# A nanobody against the helices and strand edge of prefoldin subunit beta

This site on archaeal prefoldin subunit beta posed a mixed chemical problem: a binder had to satisfy the polar backbone of a strand while covering hydrophobic side chains set among acidic ones. All structures and binding outcomes here were predicted from modelled complexes, not measured.

Target: MRLLKEGLKITSSEIPPQIQQQIIRMQQLQQSLELLISQRTQLEIQLRETEMALKELEGVKPEDAVYKIVGPLLVKADPSKVKGELEDLKVSIDTRIKTLKRQEERSRQQLEEMREKIQAALQGGVSPAG

Starting nanobody: EVQLVESGGGLVQPGGSLRLSCAASGFSLSSAGYIHWVRRAPGKGEELVARIDIRSGSTYYADSVKGRFTISADISKNTAYLQMNSLRVEDTAVYYCARSYLNFLIFPADGGSGHWGQGTLVTVSS

Modelled complex:
Amino acid sequence: MRLLKEGLKITSSEIPPQIQQQIIRMQQLQQSLELLISQRTQLEIQLRETEMALKELEGVKPEDAVYKIVGPLLVKADPSKVKGELEDLKVSIDTRIKTLKRQEERSRQQLEEMREKIQAALQGGVSPAG
Amino acid sequence: EVQLVESGGGLVQPGGSLRLSCAASGFSLSSAGYIHWVRRAPGKGEELVARIDIRSGSTYYADSVKGRFTISADISKNTAYLQMNSLRVEDTAVYYCARSYLNFLIFPADGGSGHWGQGTLVTVSS
């Protein structure tokens, strides 16, 4: 939590109840943002793996065999069908990453606004506006 | 230039142990997605024996080998391993290592495309 790390040097007995509620909301938003970042990072890893798999399929010769792994079984697969499935997956992952990036940006802006209001209220005695 | 080379096969009695090695060259194992061990028994098709996700360390084993075989990778040696214990006659096969990024494998008809090796023979016989 950036505000807590930045050294608000105030005891809990000096924090008005309405500001304490805003700090709790800020902490919840921070946790939500961290979840969004984690989800996006996992998707970016998946995207890179999908791109590498598509590149390997470009090198497939007609005499090569492509198998899908289904539990312990290797099931022969049509290379063009596998490529189509991976291309669809790539588009899906790209779209989800873009959505998460927008949510992250909105959450960051909201978090910064809350931090500024809380800081101003604690330093100047001005109540945070809701 | 990208290669996987298997070694460590041989003749062993039932109940014995062998350790197979899969040496990678031309690429780093740390950049591979998955390393698989696949076997071809006489008169049988290909069977996935074990798989390791290089990034997470997560493993998968076929039921036929679970509890007896252990797959591992040593990034510093750029090598994957299959420790085979309590070997049975039905484990007799040519063992191949292969790499992939997702849940499919490419087996080149002419061998050695860098996606899988040439194989190492394991014979379990009394």

Numbering is sequential along each chain rather than following an antibody scheme. Each mutant was compared with the parent sequence, the best binder so far, and only improvements were carried forward.

## CDR2 and the CDR3 strand

The first mutation was R to S at position 55, in CDR2, where arginine grazed target I45 and E49. Swapping in serine left an equally good predicted binder. Serine made no lasting contact, and the arginine had probably contributed little.

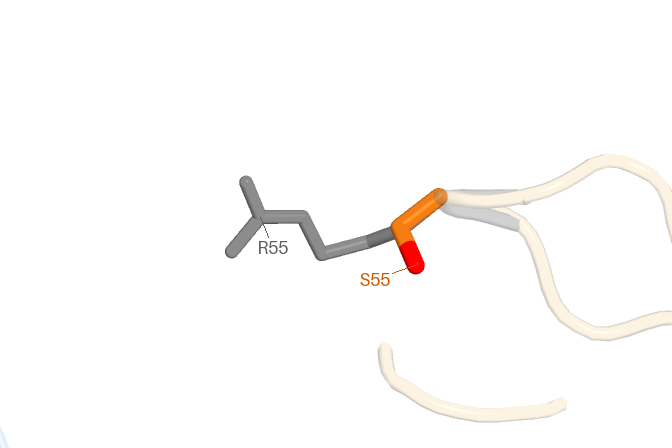
R to S at position 55, with the old binder overlaid on the new pose, the old side chain gray, the new orange, and no target residue (otherwise blue) near enough to draw. Throughout, dashed lines are the polar contacts of just the one model drawn; the text goes by what most predictions agree on, which may be fewer bonds.

L to I at position 105 altered a CDR3 residue that paired its backbone with target Y67 and lay against I69 and L74. With this applied, predicted binding stayed flat. Isoleucine lost L74 but kept the backbone bond and I69, which apparently sufficed.

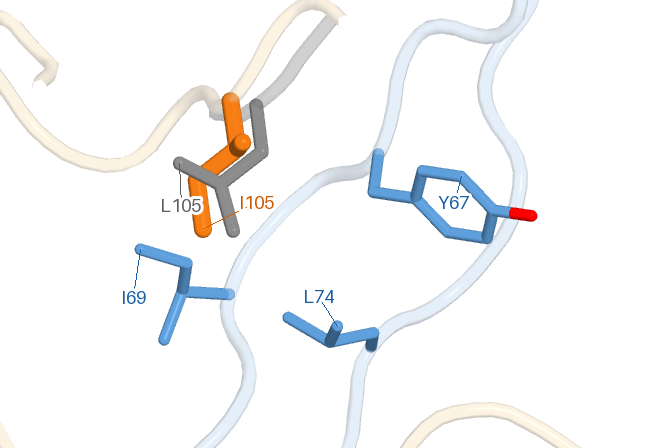
L to I at position 105, beside target Y67, I69 and L74.

F to I at position 104 replaced a ring nestled among target A53, L57, V82 and L86. The mutation improved predicted binding and entered the parent sequence. Isoleucine retained only V82, so the contacts did not explain the gain; perhaps its compact, beta-branched shape suited the extended backbone.

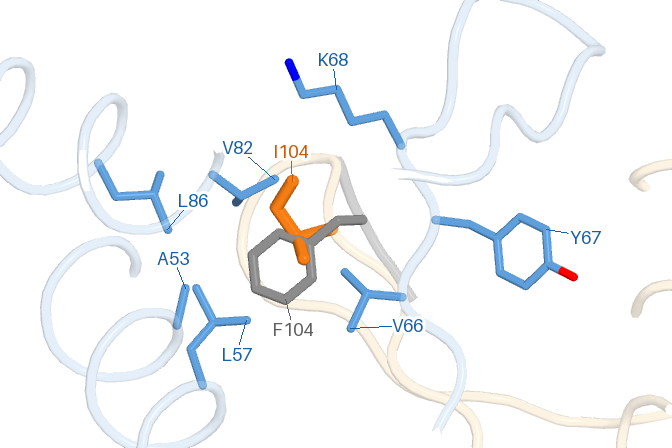
F to I at position 104, with target A53, L57, V82 and L86.

R to N at position 99 came with L to M at position 105. The arginine had formed a salt bridge with target E56, while the leucine covered I69 and L74. The pair left predicted binding about the same. Asparagine made no stable contact and methionine preserved leucine's, suggesting that the bridge was dispensable here.

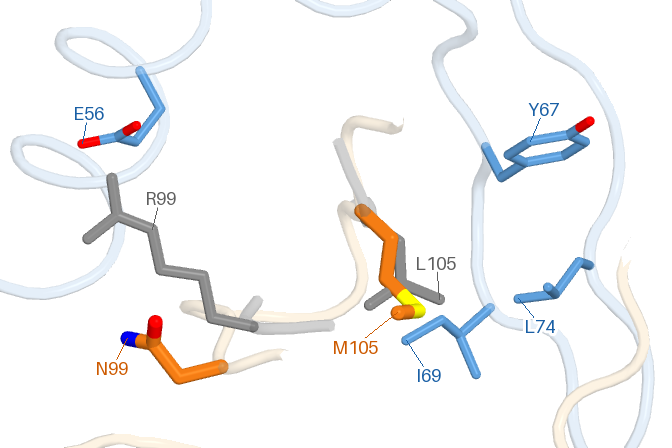
R to N at position 99 and L to M at position 105, with target E56, Y67, I69 and L74.

D to Y at position 53 changed a CDR2 residue with no persistent target contact. Predicted binding went up, and tyrosine joined the parent sequence. It lay against target E49 and hydrogen-bonded to it, plausibly a better neighbour for a carboxylate than another acid.

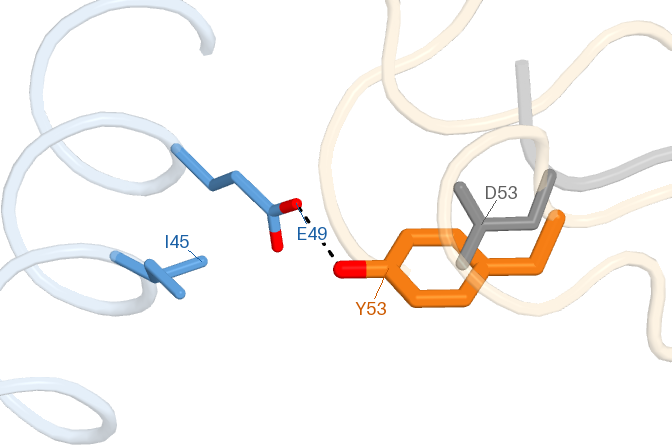
D to Y at position 53, beside target I45 and E49.

## Along the paired strands

I to M at position 104 was combined with I to W at position 106. The first isoleucine had touched target V82, the second E56, L57 and V60. Together the mutations impaired predicted binding. Methionine reached target L57 and V66, while tryptophan lost L57, added G59 and hydrogen-bonded to D64. The larger residues may have fitted poorly, but neither could be blamed alone.

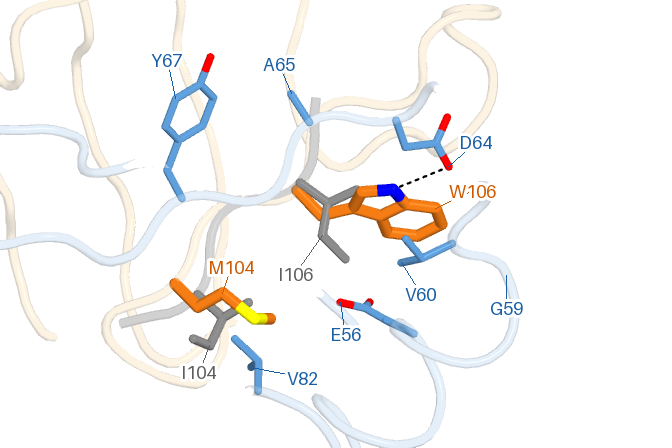
I to M at position 104 and I to W at position 106, with target E56, V60, D64 and V82.

N to V at position 103 changed a residue whose backbone bonded to that of target I69. Swapping in valine gave a far weaker predicted binder. The bond survived and valine added packing against I69, so the contacts offered no clear explanation. Asparagine may have supported a loop conformation that valine disfavors.

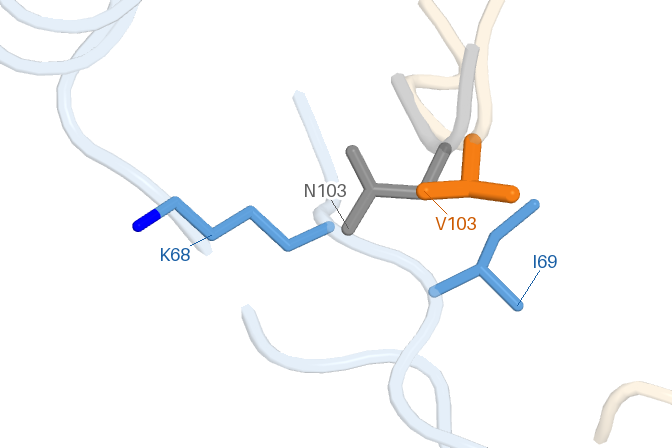
N to V at position 103, beside target K68 and I69.

R to S at position 55 was paired with I to M at position 104. The arginine now rested on target I45, near the like-charged R48, and the isoleucine on V82. Predicted binding went down. Serine lost contact, while methionine spread across target A53, L57, V66 and V82. Serine's earlier neutrality cast suspicion on methionine, but the parent sequence had since changed, leaving the cause open.

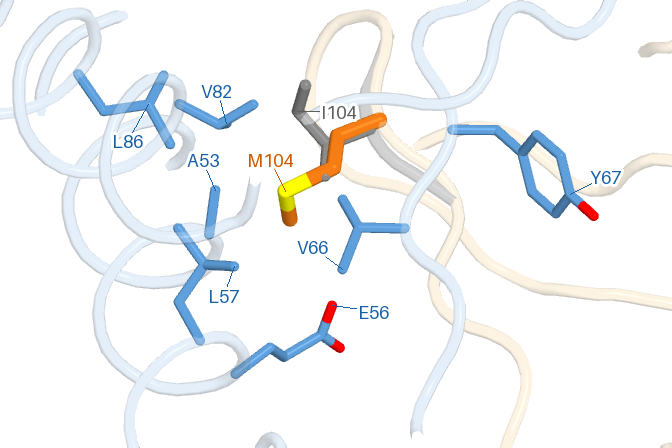
I to M at position 104, with target A53, L57, V66 and V82.

L to F at position 105 replaced a leucine lying against target I69. The mutation impaired modelled binding. Phenylalanine kept the backbone bond to target Y67 but sat on L74 instead of I69, suggesting that a rigid ring fitted less well than aliphatic chains.

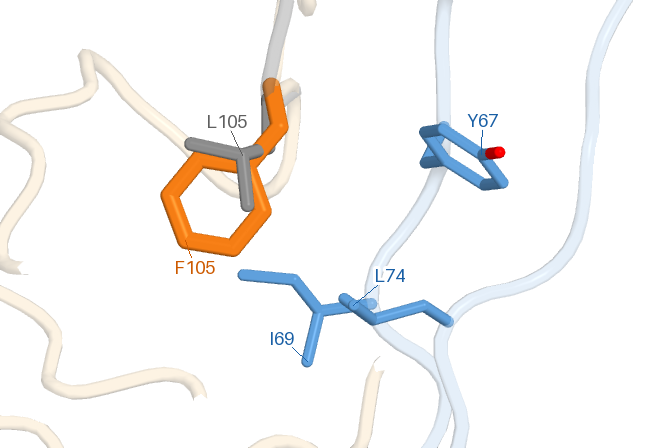
L to F at position 105, beside target Y67, I69 and L74.

I to N at position 106 changed the side chain seated on target E56, L57 and V60. Asparagine made for a weaker predicted binder. It only skimmed the surface, probably too polar to replace isoleucine against L57 and V60.

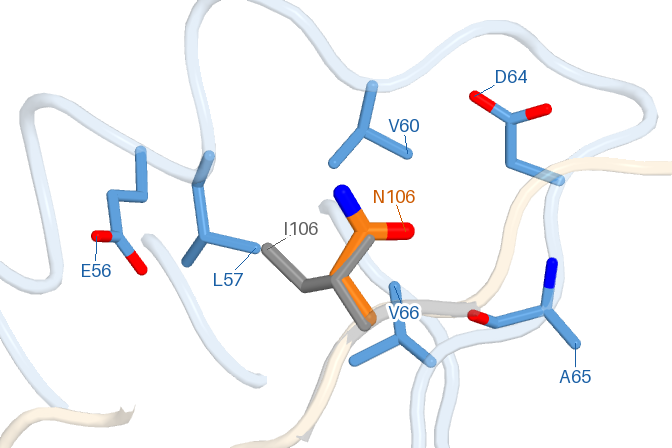
I to N at position 106, with target E56, L57 and V60.

F to P at position 107 altered a residue that covered target Y67 and paired its backbone with A65. Predicted binding held level. Proline, lacking an amide hydrogen, lost that bond but touched both residues, and binder A109 let go of target E63 and D64. This end of the pairing seemed forgiving.

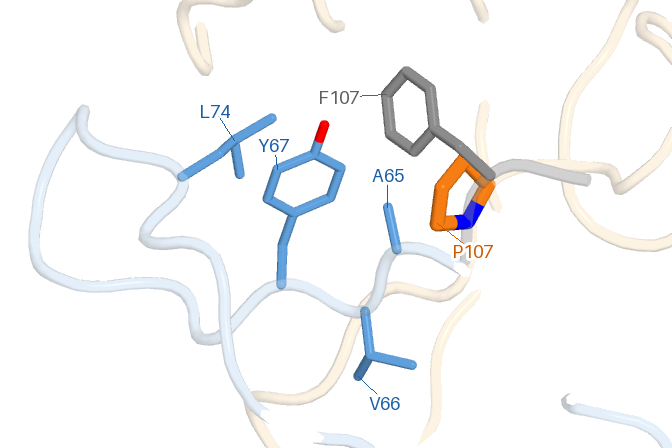
F to P at position 107, beside target A65 and Y67.

## Around the acidic helix

Y to K at position 101 replaced a ring spanning target E49, M52, A53 and E56. Once introduced, lysine severely impaired predicted binding. It kept only E49 and M52; binder Y53 and R55 also lost packing, and binder R99 its salt bridge. A complementary charge apparently could not replace the ring's broad surface.

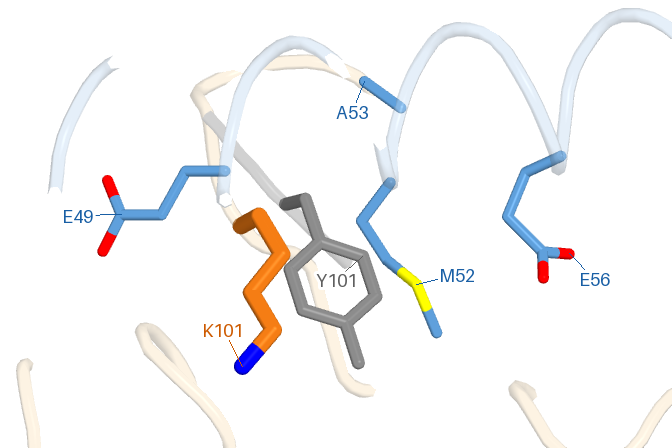
Y to K at position 101, with target E49, M52, A53 and E56.

S to G at position 56 changed a CDR2 residue that made no lasting target contact. The swap left an equally good predicted binder. Glycine made none either, consistent with a position outside the interface.

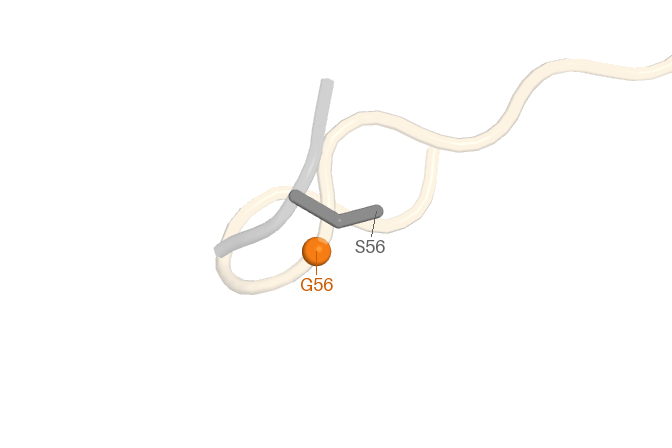
S to G at position 56, with no target residue near enough to draw.

Y to T at position 101 again removed the ring lying along the target helix from E49 to E56. Predicted binding fell. Threonine touched E49 and M52 and bonded to the E49 backbone, but binder R99 lost its bridge to target E56. Threonine was probably too short to cover this face.

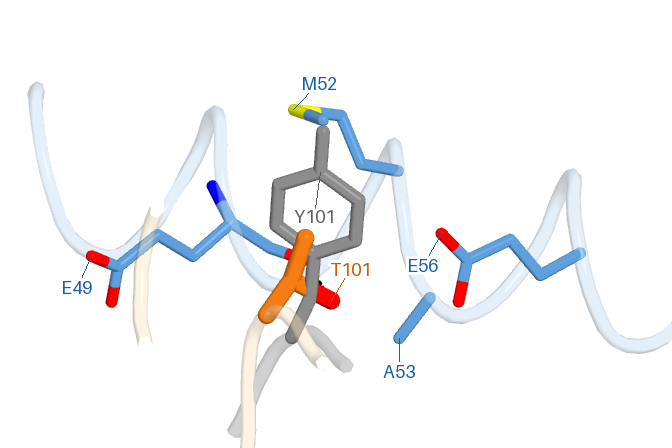
Y to T at position 101, with target E49, M52, A53 and E56.

## The flanks of the strand pairing

R to Q at position 51 came with F to R at position 107. The arginine had brushed target I69 and G71, and the phenylalanine had covered Y67. Together they improved predicted binding, and both entered the parent sequence. Glutamine grazed I69, while the new arginine kept only the backbone bond to target A65. Binder H36 and L48 engaged target I69 and P72 respectively, as binder L102 left target E49 and T50. This reseating may have helped, though neither mutation was tested alone.

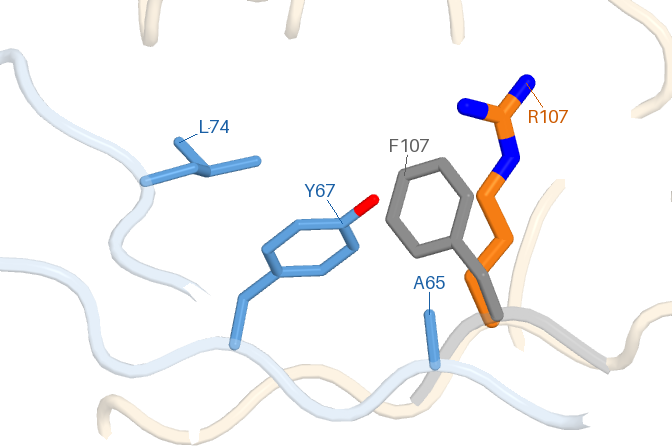
F to R at position 107, with target A65, Y67 and L74.

Y to L at position 101 accompanied R to Y at position 107. The tyrosine had covered target E49, M52 and E56, and the arginine's backbone had bonded to A65. Swapping in both gave a far weaker predicted binder. Leucine touched only target M52 and A53, while the new tyrosine added Y67. Losing the ring at 101 was the likelier cause, given the single mutants there.

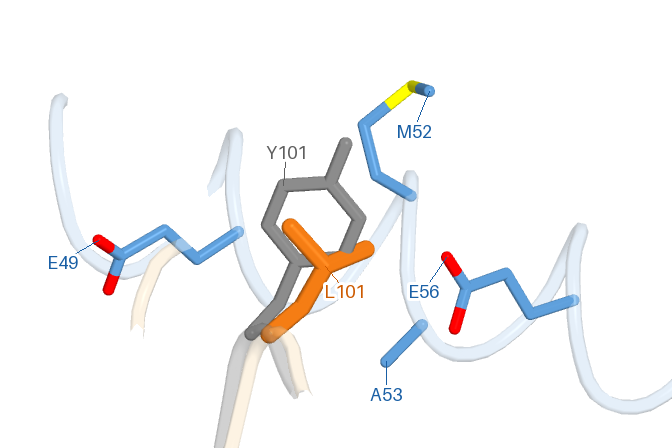
Y to L at position 101, with target E49, M52, A53 and E56.

A to S at position 109 changed a residue that touched target E63 and made a backbone hydrogen bond to D64. Predicted binding stayed flat. Serine kept both interactions, its hydroxyl apparently adding nothing.

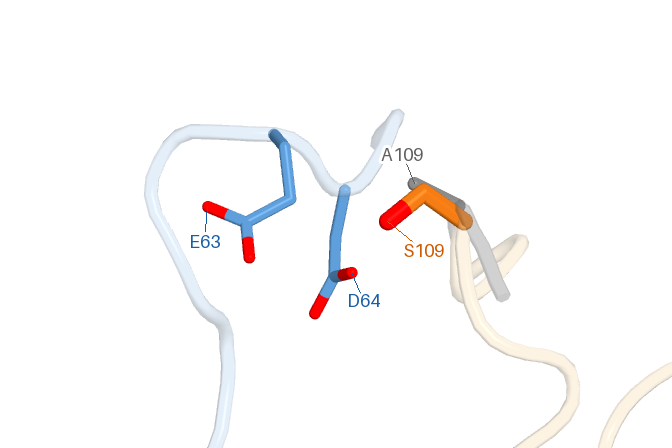
A to S at position 109, beside target E63 and D64.

## The whole interface

The best design carried R to Q at position 51, D to Y at position 53, F to I at position 104 and F to R at position 107. Its predicted binding was far better than the starting nanobody's, with moderate confidence in the modelled interface.

Final nanobody: EVQLVESGGGLVQPGGSLRLSCAASGFSLSSAGYIHWVRRAPGKGEELVAQIYIRSGSTYYADSVKGRFTISADISKNTAYLQMNSLRVEDTAVYYCARSYLNILIRPADGGSGHWGQGTLVTVSS

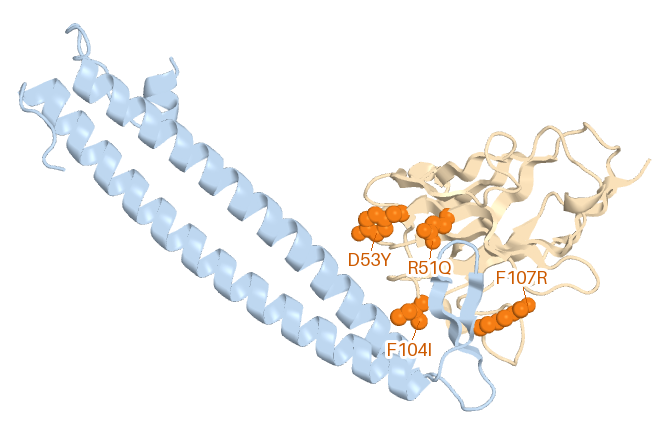
The final complex, with the target pale blue, the binder pale orange and the mutated side chains as orange spheres.

The predictions favored a CDR3 that paired the backbone of positions 103, 105 and 107 with target I69, Y67 and A65. Along it they preferred asparagine at 103, isoleucine at 104 and 106, and an aliphatic residue at 105. Against the acidic helix they favored tyrosines, one at 101 spanning target E49, M52 and E56 and one at 53 hydrogen-bonding to E49. Glutamine at 51 and arginine at 107 were favored as a pair, while binder positions 56, 107 and 109 tolerated substitution. They argued most strongly against valine at 103 and losing the ring at 101, and also against phenylalanine at 104 or 105 and a small polar residue at 106.